A tyrosine in a loop, reached by both helices of a 70-residue minibinder, is the most distinctive residue of this site on cell wall protein CWP1 from the yeast Hanseniaspora. The sequence used may be just one domain of the protein. All structures and binding changes described here are computational predictions, not observations.

Target sequence: MQFTSILISLIAFAFIRKACADSVPFTLLSIFSGSVLQYASIAPNEDNILQVASPNHSTGVITDEGFFKINNNTYVYINEKNQYAVSENKCDAVSGFSIKDANINFKYPFAAHNQTEGWILYSQNQSPQDIGIAIAAITRNGSFAPDFNPNTTVSTTTTLSPA

Starting binder: NNEAEEMRRAISTVIRMIEEDLAELARKIRELEEAGPDSEESRKELARLQEEYGLLEARLKQYREQRAAL

The two are predicted to dock like this:
């Protein structure tokens, strides 16, 4: 009865969770039905550029600051060639990533361009033959990752600890 | 190890998604074949479905090989 309010105070934990929590980890999956890229894996190549239809797999997380973290130690940024790339230096990272409707959401598109190195992911079309993919976020349980919006205003709740 | 097992689960999830899509494509292909694709539009649709089926089959084979290697 009243102790269900205590349960709700446990959920006050939720206020801290927003401030301290990243998204659930997810696998990156290319989506464009009817194409050679449908269900393709996405991972950094040897030059640290995101490749679609990679032989490798990646685990992604959206941080509470809106960075897209890949494989626990690198952050997505857009390089001078407009390619999505990864860097171990967080200062290089771009913010503004979220998860919406099970997809990675960002202000630029995900344009897959077929070139000598394979299908490279660009922030804008390089050619009319490019494929605009969605990047689906799939948790290890096989479910779609829940919506995650780091730009949501966090309540001005003071810390729950003795501050 | 735990990371390999988590990756196997993620791959298995994608495998199941591909298998479901293949089953649906097979049903559509079977329906067109049973009806007899008599029109040019029907023959084009059958070819399109068969091409999509082939692409997904290749992807499925790739994922099954990757899972087996983990």
């Amino acid at each position: 009865m009243q102790f269900t309010s205590i349960l709700i105070s446990l959920i006050a934990f939720a206020f801290i969770r927003k401030a301290c929590a990243d998204s659930v980890p997810f696998t990156l999956l290319s989506i464009f039905s009817g194409s050679v890229l449908q269900y393709a894996s996405i991972a950094p190549n040897e030059d640290n550029i995101l490749q679609v239809a990679s032989p490798n797999h990646s685990t992604g997380v959206i941080t509470d600051e809106g960075f897209f973290k890949i494989n626990n130690n690198t952050y997505v940024y857009i390089n001078e060639k407009n390619q999505y790339a990864v860097s171990e230096n967080k200062c290089d990272a771009v913010s503004g990533f979220s998860i919406k409707d099970a997809n990675i959401n960002f202000k630029y598109p995900f344009a897959a361009h077929n070139q000598t190195e394979g299908w490279i992911l660009y922030s804008q079309n390089q050619s009319p033959q490019d494929i605009g993919i969605a990047i689906a976020a799939i948790t290890r349980n096989g479910s779609f990752a829940p919506d995650f919006n780091p730009n949501t205003t966090v309540s001005t709740t003071t810390t729950l600890s003795p501050a | 190890n735990n990371e390999a097992e988590e990756m196997r689960r993620a791959i298995s999830t994608v495998i199941r998604m591909i298998e479901e899509d293949l089953a649906e494509l097979a049903r559509k292909i079977r329906e067109l074949e049973e009806a007899g694709p008599d029109s040019e539009e029907s023959r084009k649709e059958l070819a399109r479905l068969q091409e999509e089926y082939g692409l997904l089959e290749a992807r499925l084979k790739q994922y099954r090989e990757q899972r087996a290697a983990l």

That tyrosine is the target's Tyr39. Its loop also holds Gly34, Ser35, Val36 and Gln38. Other target loops supply His57, Arg140 and Gly142, while strands supply Thr27, Leu29 and Ile138. Every edit is to the binder, and each mutant is made from and compared with the running best, initially the starting design.

## Mutant 1

Q: What does p.Arg9Trp, in helix 1, do to binding?

A: It is predicted to be tolerated, with no real gain, so the running best stays. The binder's Arg9 only grazes target Arg140, and tryptophan merely brushes Arg140 and Gly142. The large ring apparently finds little surface to cover.

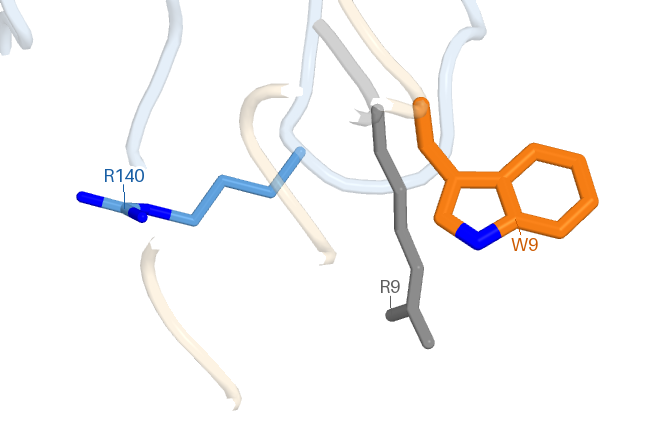
The edit p.Arg9Trp beside target Arg140, with the old side chain gray, the new one orange and target residues blue. Each close-up shows one of several predicted models, with close polar atoms joined by dashes; only those that persist from model to model count as bonds in the text.

## Mutant 2

Q: How does p.Glu52Ile/p.Leu56Ile, both in helix 2, fare?

A: Predicted affinity is far lower, and the pair is dropped. Isoleucine at 52 rests against target Gly34, as glutamate did. Leu56 lay against target Tyr39, but isoleucine only skims Gln38 and Tyr39. Branching nearer the backbone may cost it reach and suit the helix less well, though either edit could contribute.

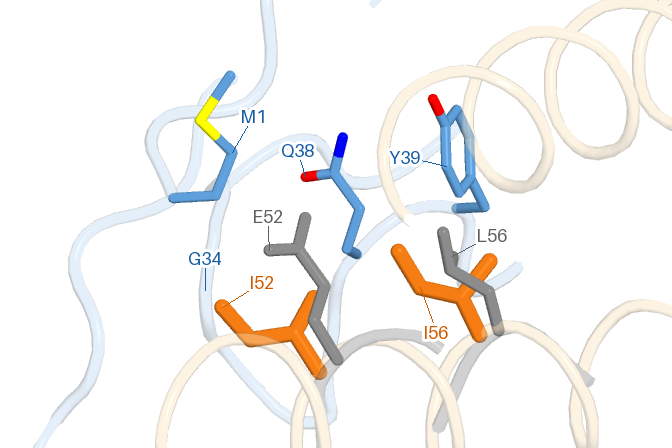
The edits p.Glu52Ile/p.Leu56Ile with target Gly34, Gln38 and Tyr39.

## Mutant 3

Q: What follows from p.Glu52Ala alone?

A: Computed binding is about the same, and glutamate stays. Alanine hardly reaches target Gly34. Elsewhere, the binder's Leu55 gains contact with target Ser35, while its Arg59 stops leaning on Tyr39. Neither the length nor the charge of Glu52 seems essential.

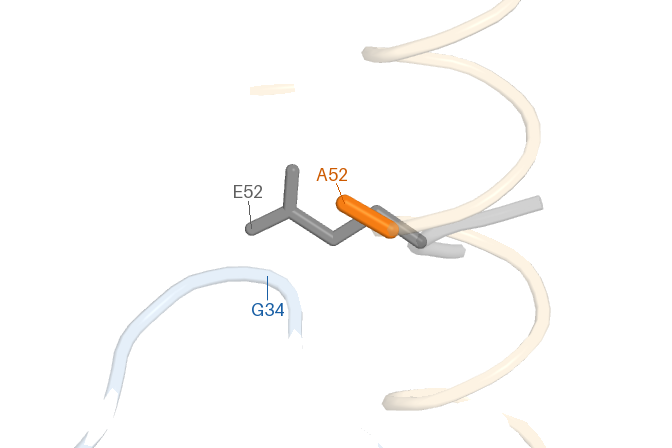
The edit p.Glu52Ala next to target Gly34.

## Mutant 4

Q: What is the effect of p.Asp21Ala/p.Leu55Gln, one edit in each helix?

A: The pair is expected to reduce affinity greatly and is discarded. Asp21 lies against target Tyr39 and hydrogen-bonds to it; alanine cannot make that bond and scarcely touches the residue. Glutamine at 55 still meets target Val36, but offers a polar amide to a hydrophobic side chain. Binder Leu56 also loses Tyr39, although binder Gln66 gains a hydrogen bond to the backbone of target Pro55. Both edits are plausible causes.

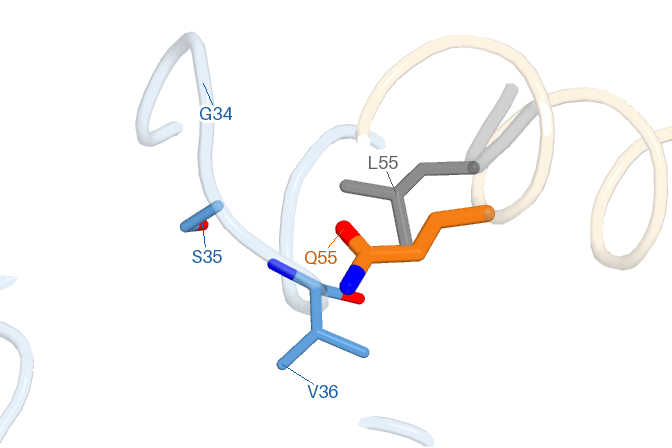
The p.Leu55Gln edit with target Gly34, Ser35 and Val36.

## Mutant 5

Q: How does p.Glu6Gln/p.Asp21Glu, both in helix 1, compare?

A: It underperforms in silico and is not kept. Glutamine at 6 stays against target Arg140 but, being neutral, gives up the salt bridge. Glutamate at 21 retains both the packing and the hydrogen bond with target Tyr39. The missing charge or the strain of fitting a longer acid could be responsible; this pair alone cannot say which.

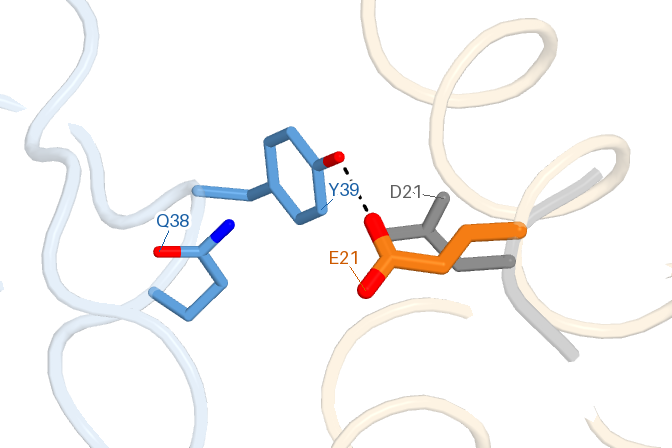
The p.Asp21Glu edit with target Gln38 and Tyr39.

## Mutant 6

Q: What happens with p.Met7Asn/p.Met17Ile, in helix 1?

A: Predicted affinity hardly moves, so both methionines remain. Met7 rested on target His57, which asparagine only brushes. Met17 spanned target Leu29, Tyr39 and Phe144, whereas the shorter isoleucine keeps only Tyr39. Binder Arg59 also slips off Tyr39. The contacts do not explain why these losses cost so little.

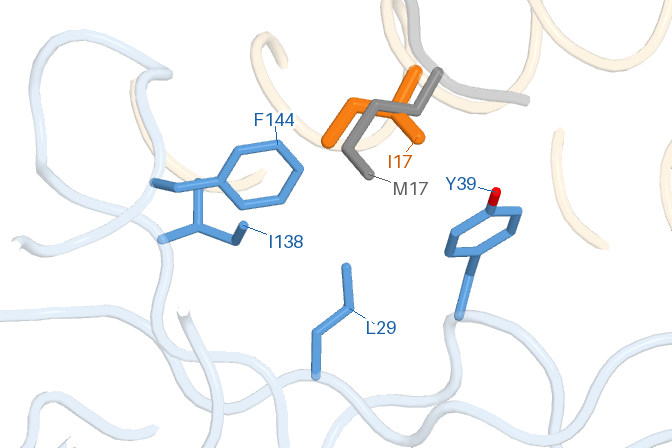
The p.Met17Ile edit among target Leu29, Tyr39, Ile138 and Phe144.

## Mutant 7

Q: Where does p.Glu6Asp/p.Arg59Ile, in helices 1 and 2, leave the design?

A: Computed binding goes down sharply, and the running best is unchanged. Aspartate at 6 keeps the salt bridge to target Arg140 but loses the packing. Arg59 hydrogen-bonded to the backbone of target Val36 and lay along Tyr39 and Ala40; isoleucine, short and without a side-chain donor, just grazes Val36 and Gln38. Binder Leu55 and Tyr63 also lose their packing with target Val36 and His57, respectively. Position 59 is the likelier cause, though it is not isolated.

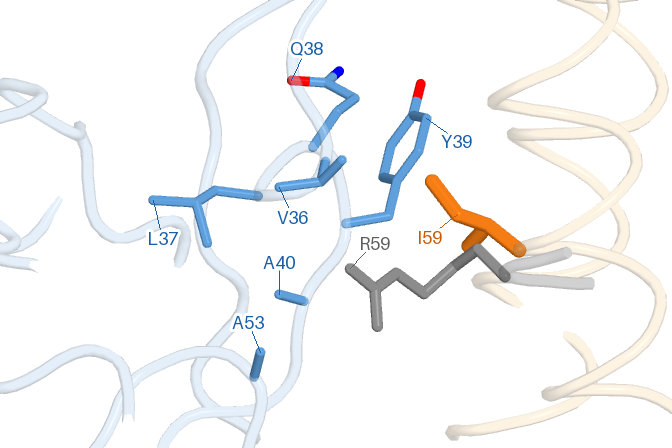
The p.Arg59Ile edit with target Val36, Gln38, Tyr39 and Ala40.

## Mutant 8

Q: What does p.Ile18Tyr, in helix 1, do?

A: It is predicted to be severely damaging, and isoleucine is retained. Ile18 sits against target Tyr39. With tyrosine there, the binder cannot be placed reliably on the target, so its new contacts are unknown. A reasonable inference is that the larger ring does not fit.

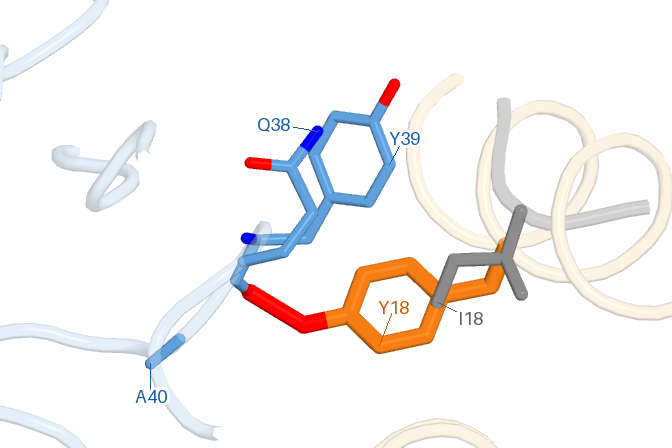
The edit p.Ile18Tyr near target Gln38, Tyr39 and Ala40.

## Mutant 9

Q: How does p.Leu55Phe/p.Gln66Tyr, both in helix 2, fare?

A: Predicted affinity is higher, and this becomes the running best. Leu55 touched target Val36, while phenylalanine covers Ser35 as well. At 66, glutamine's hydrogen bond to target His57 gives way to packing by tyrosine. Broad aromatic faces may bury more of these loops, but the gain cannot be assigned to either edit.

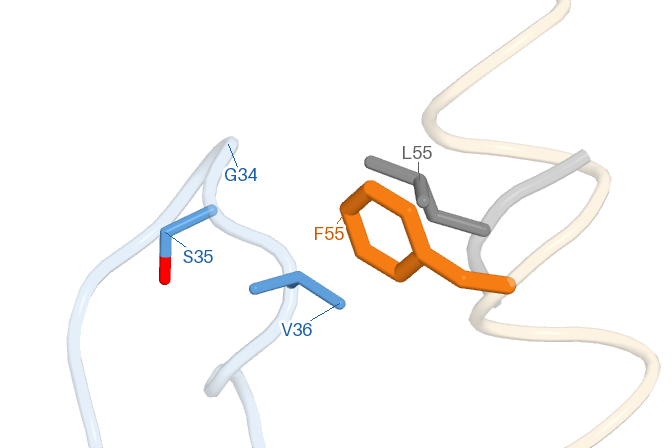
The p.Leu55Phe edit with target Gly34, Ser35 and Val36.

## Mutant 10

Q: With Phe55 and Tyr66 in place, what does p.Ala10Val in helix 1 do?

A: It is expected to enhance affinity and is carried into the running best. Ala10 came only loosely near target Thr27, Ile138, Thr139, Arg140 and Gly142. Valine settles against Thr27, Ile138 and Arg140, and binder Val14 gains contact with target Tyr39. The added methyl groups probably fill a small hollow that alanine left empty.

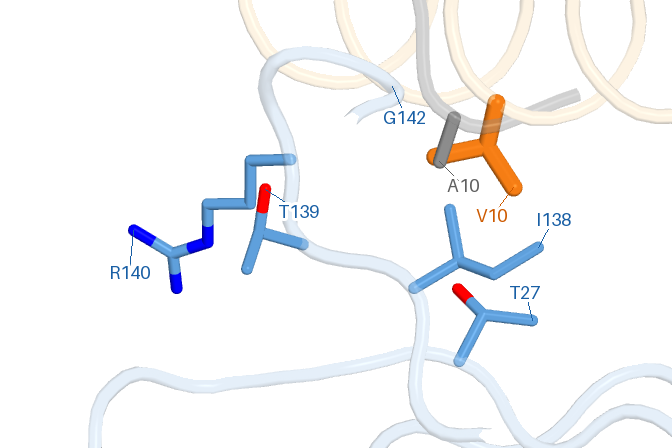
The edit p.Ala10Val among target Thr27, Ile138, Thr139, Arg140 and Gly142.

## Mutant 11

Q: What comes of p.Arg59Gln/p.Tyr66Phe, in helix 2?

A: The pair underperforms badly in silico and is set aside. Glutamine at 59 still touches target Tyr39, but loses Ala40 and hydrogen-bonds to the backbone of Gln38 instead of Val36. Phenylalanine at 66 meets target His57, as tyrosine did. Binder Val14 and Leu56 lose target Tyr39 and Gln38, respectively. Together with mutant 7, this suggests that arginine's reach matters, although the missing hydroxyl at 66 could contribute.

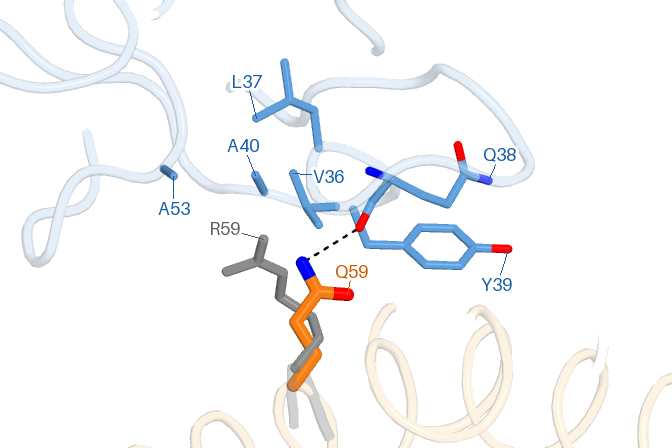
The p.Arg59Gln edit with target Val36, Gln38, Tyr39 and Ala40.

## Mutant 12

Q: How does p.Asp21Met/p.Phe55Met, one edit in each helix, compare?

A: Predicted affinity is much lower, so neither edit is kept. Methionine at 21 loses the hydrogen bond to target Tyr39 and barely reaches it. Methionine at 55 keeps target Val36 but not Ser35. Binder Val14 loses Tyr39, while binder Tyr63 gains a hydrogen bond to the backbone of target Ser41. As in mutant 4, positions 21 and 55 change together, so their effects cannot be separated.

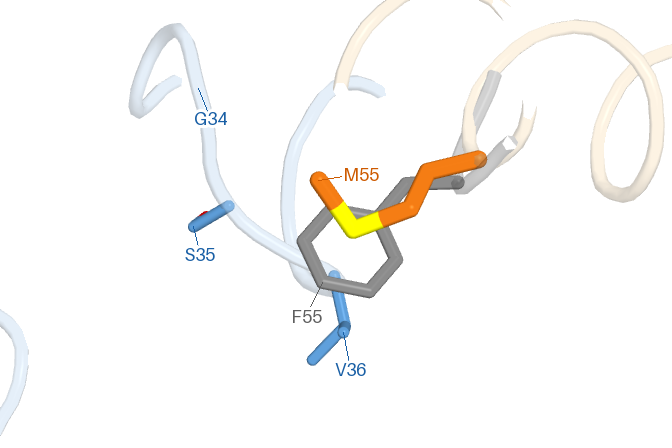
The p.Phe55Met edit with target Gly34, Ser35 and Val36.

## Mutant 13

Q: What is the effect of p.Tyr63Arg, in helix 2?

A: Computed binding goes down, and tyrosine stays. Arginine preserves the hydrogen bond to the backbone of target Tyr39 but not the packing against His57, and binder Val14 loses Tyr39. A donor alone seems insufficient here; the ring probably contributes too.

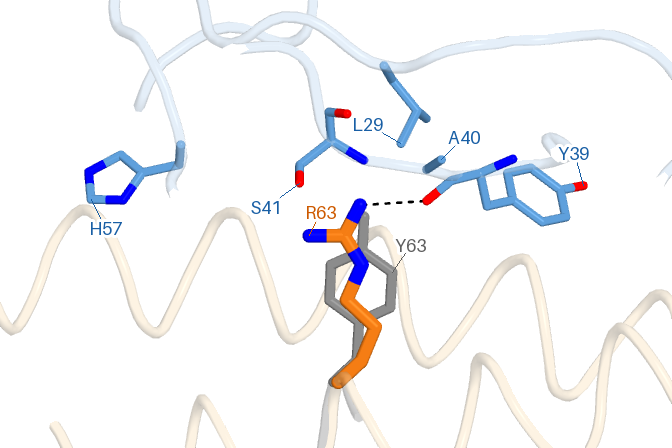
The edit p.Tyr63Arg with target Tyr39, Ser41 and His57.

## Mutant 14

Q: What does p.Glu6Gln do on its own?

A: The edit is predicted to be tolerated, without displacing the running best. Glutamine stays against target Arg140, and the salt bridge disappears at little apparent cost, perhaps because water competes for those charges. This points to p.Asp21Glu as the trouble in mutant 5, although that comparison used an earlier design.

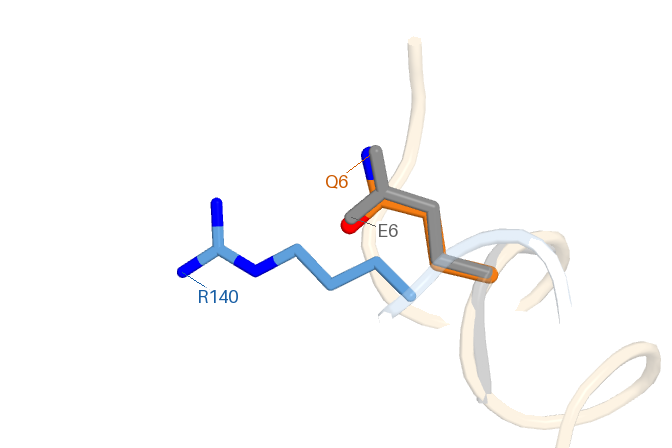
The edit p.Glu6Gln beside target Arg140.

## Mutant 15

Q: What happens with p.Glu6Ile/p.Glu52Lys, in helices 1 and 2?

A: This pair is expected to reduce affinity substantially and is dropped. Isoleucine at 6 touches target Arg140 without a salt bridge, and lysine at 52 still meets target Gly34. The contacts do not explain the size of the loss, since each acid was dispensable singly in mutants 3 and 14. Branching at 6, positive charge at 52 or losing both acids at once might matter.

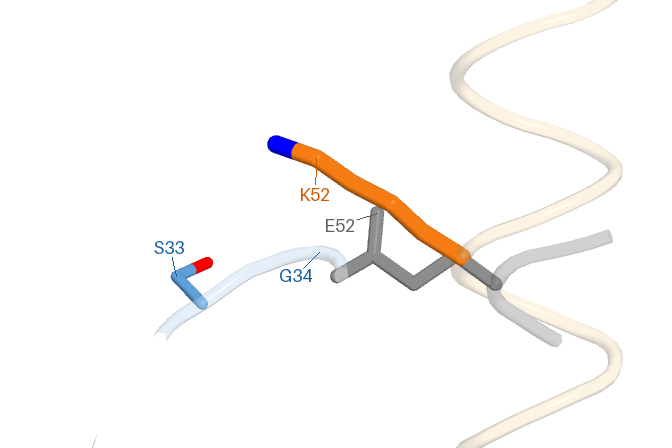
The p.Glu52Lys edit with target Ser33 and Gly34.

## Mutant 16

Q: How does p.Leu32Ile, in helix 1, fare?

A: Computed binding is essentially unchanged, and leucine stays. Neither side chain makes steady contact with the target, which probably explains the result. Binder Val14 loses its contact with target Tyr39 here too, so that loss alone need not be costly.

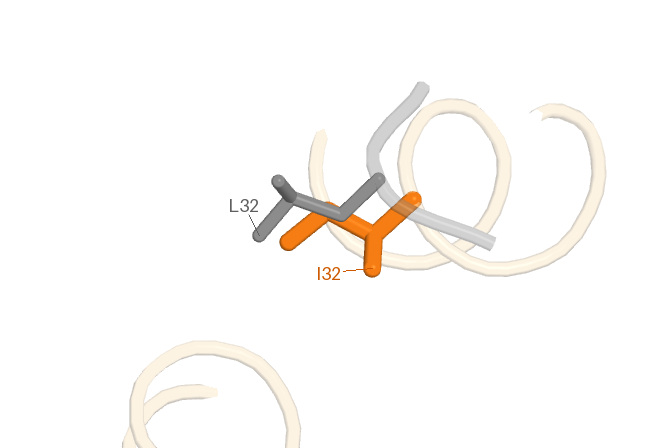
The edit p.Leu32Ile, with no target residue close enough to be drawn.

## What the target wants

The overall best is mutant 10, which carries p.Ala10Val/p.Leu55Phe/p.Gln66Tyr. Its predicted affinity is far higher than that of the starting design, and its interface is modelled with confidence.

Final binder: NNEAEEMRRVISTVIRMIEEDLAELARKIRELEEAGPDSEESRKELARLQEEYGFLEARLKQYREYRAAL

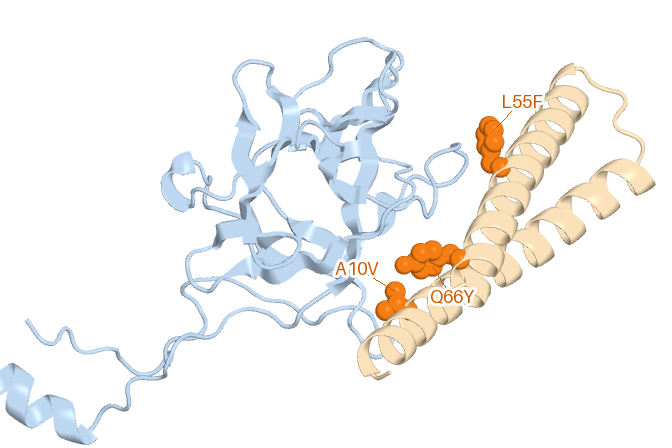
The whole final complex, with the target pale blue, the binder pale orange and side chains that differ from the start as orange spheres.

The predictions favor enclosing target Tyr39 with the binder's aliphatic Val14, Met17, Ile18 and Leu56, together with a short acid at 21 to hydrogen-bond to it. They favor Arg59, which reaches the backbone of target Val36, and Tyr63, which combines a bond to the Tyr39 backbone with ring contact at His57. The support for Asp21, Leu56 and Arg59 comes only from paired edits.

The computed gains come from added packing: a small branched hydrophobic residue at 10 against target Thr27, Ile138 and Arg140, and, as a pair, aromatics at 55 and 66 against target Ser35, Val36 and His57. Binder positions 7, 9, 17 and 32 appear more forgiving, as do glutamine at 6 and alanine at 52.

The predictions argue against a bulky ring at 18, arginine at 63 and combining isoleucine at 6 with lysine at 52. Less certainly, they also disfavor isoleucine at 56, a shorter side chain at 59, and lengthening or removing the acid at 21.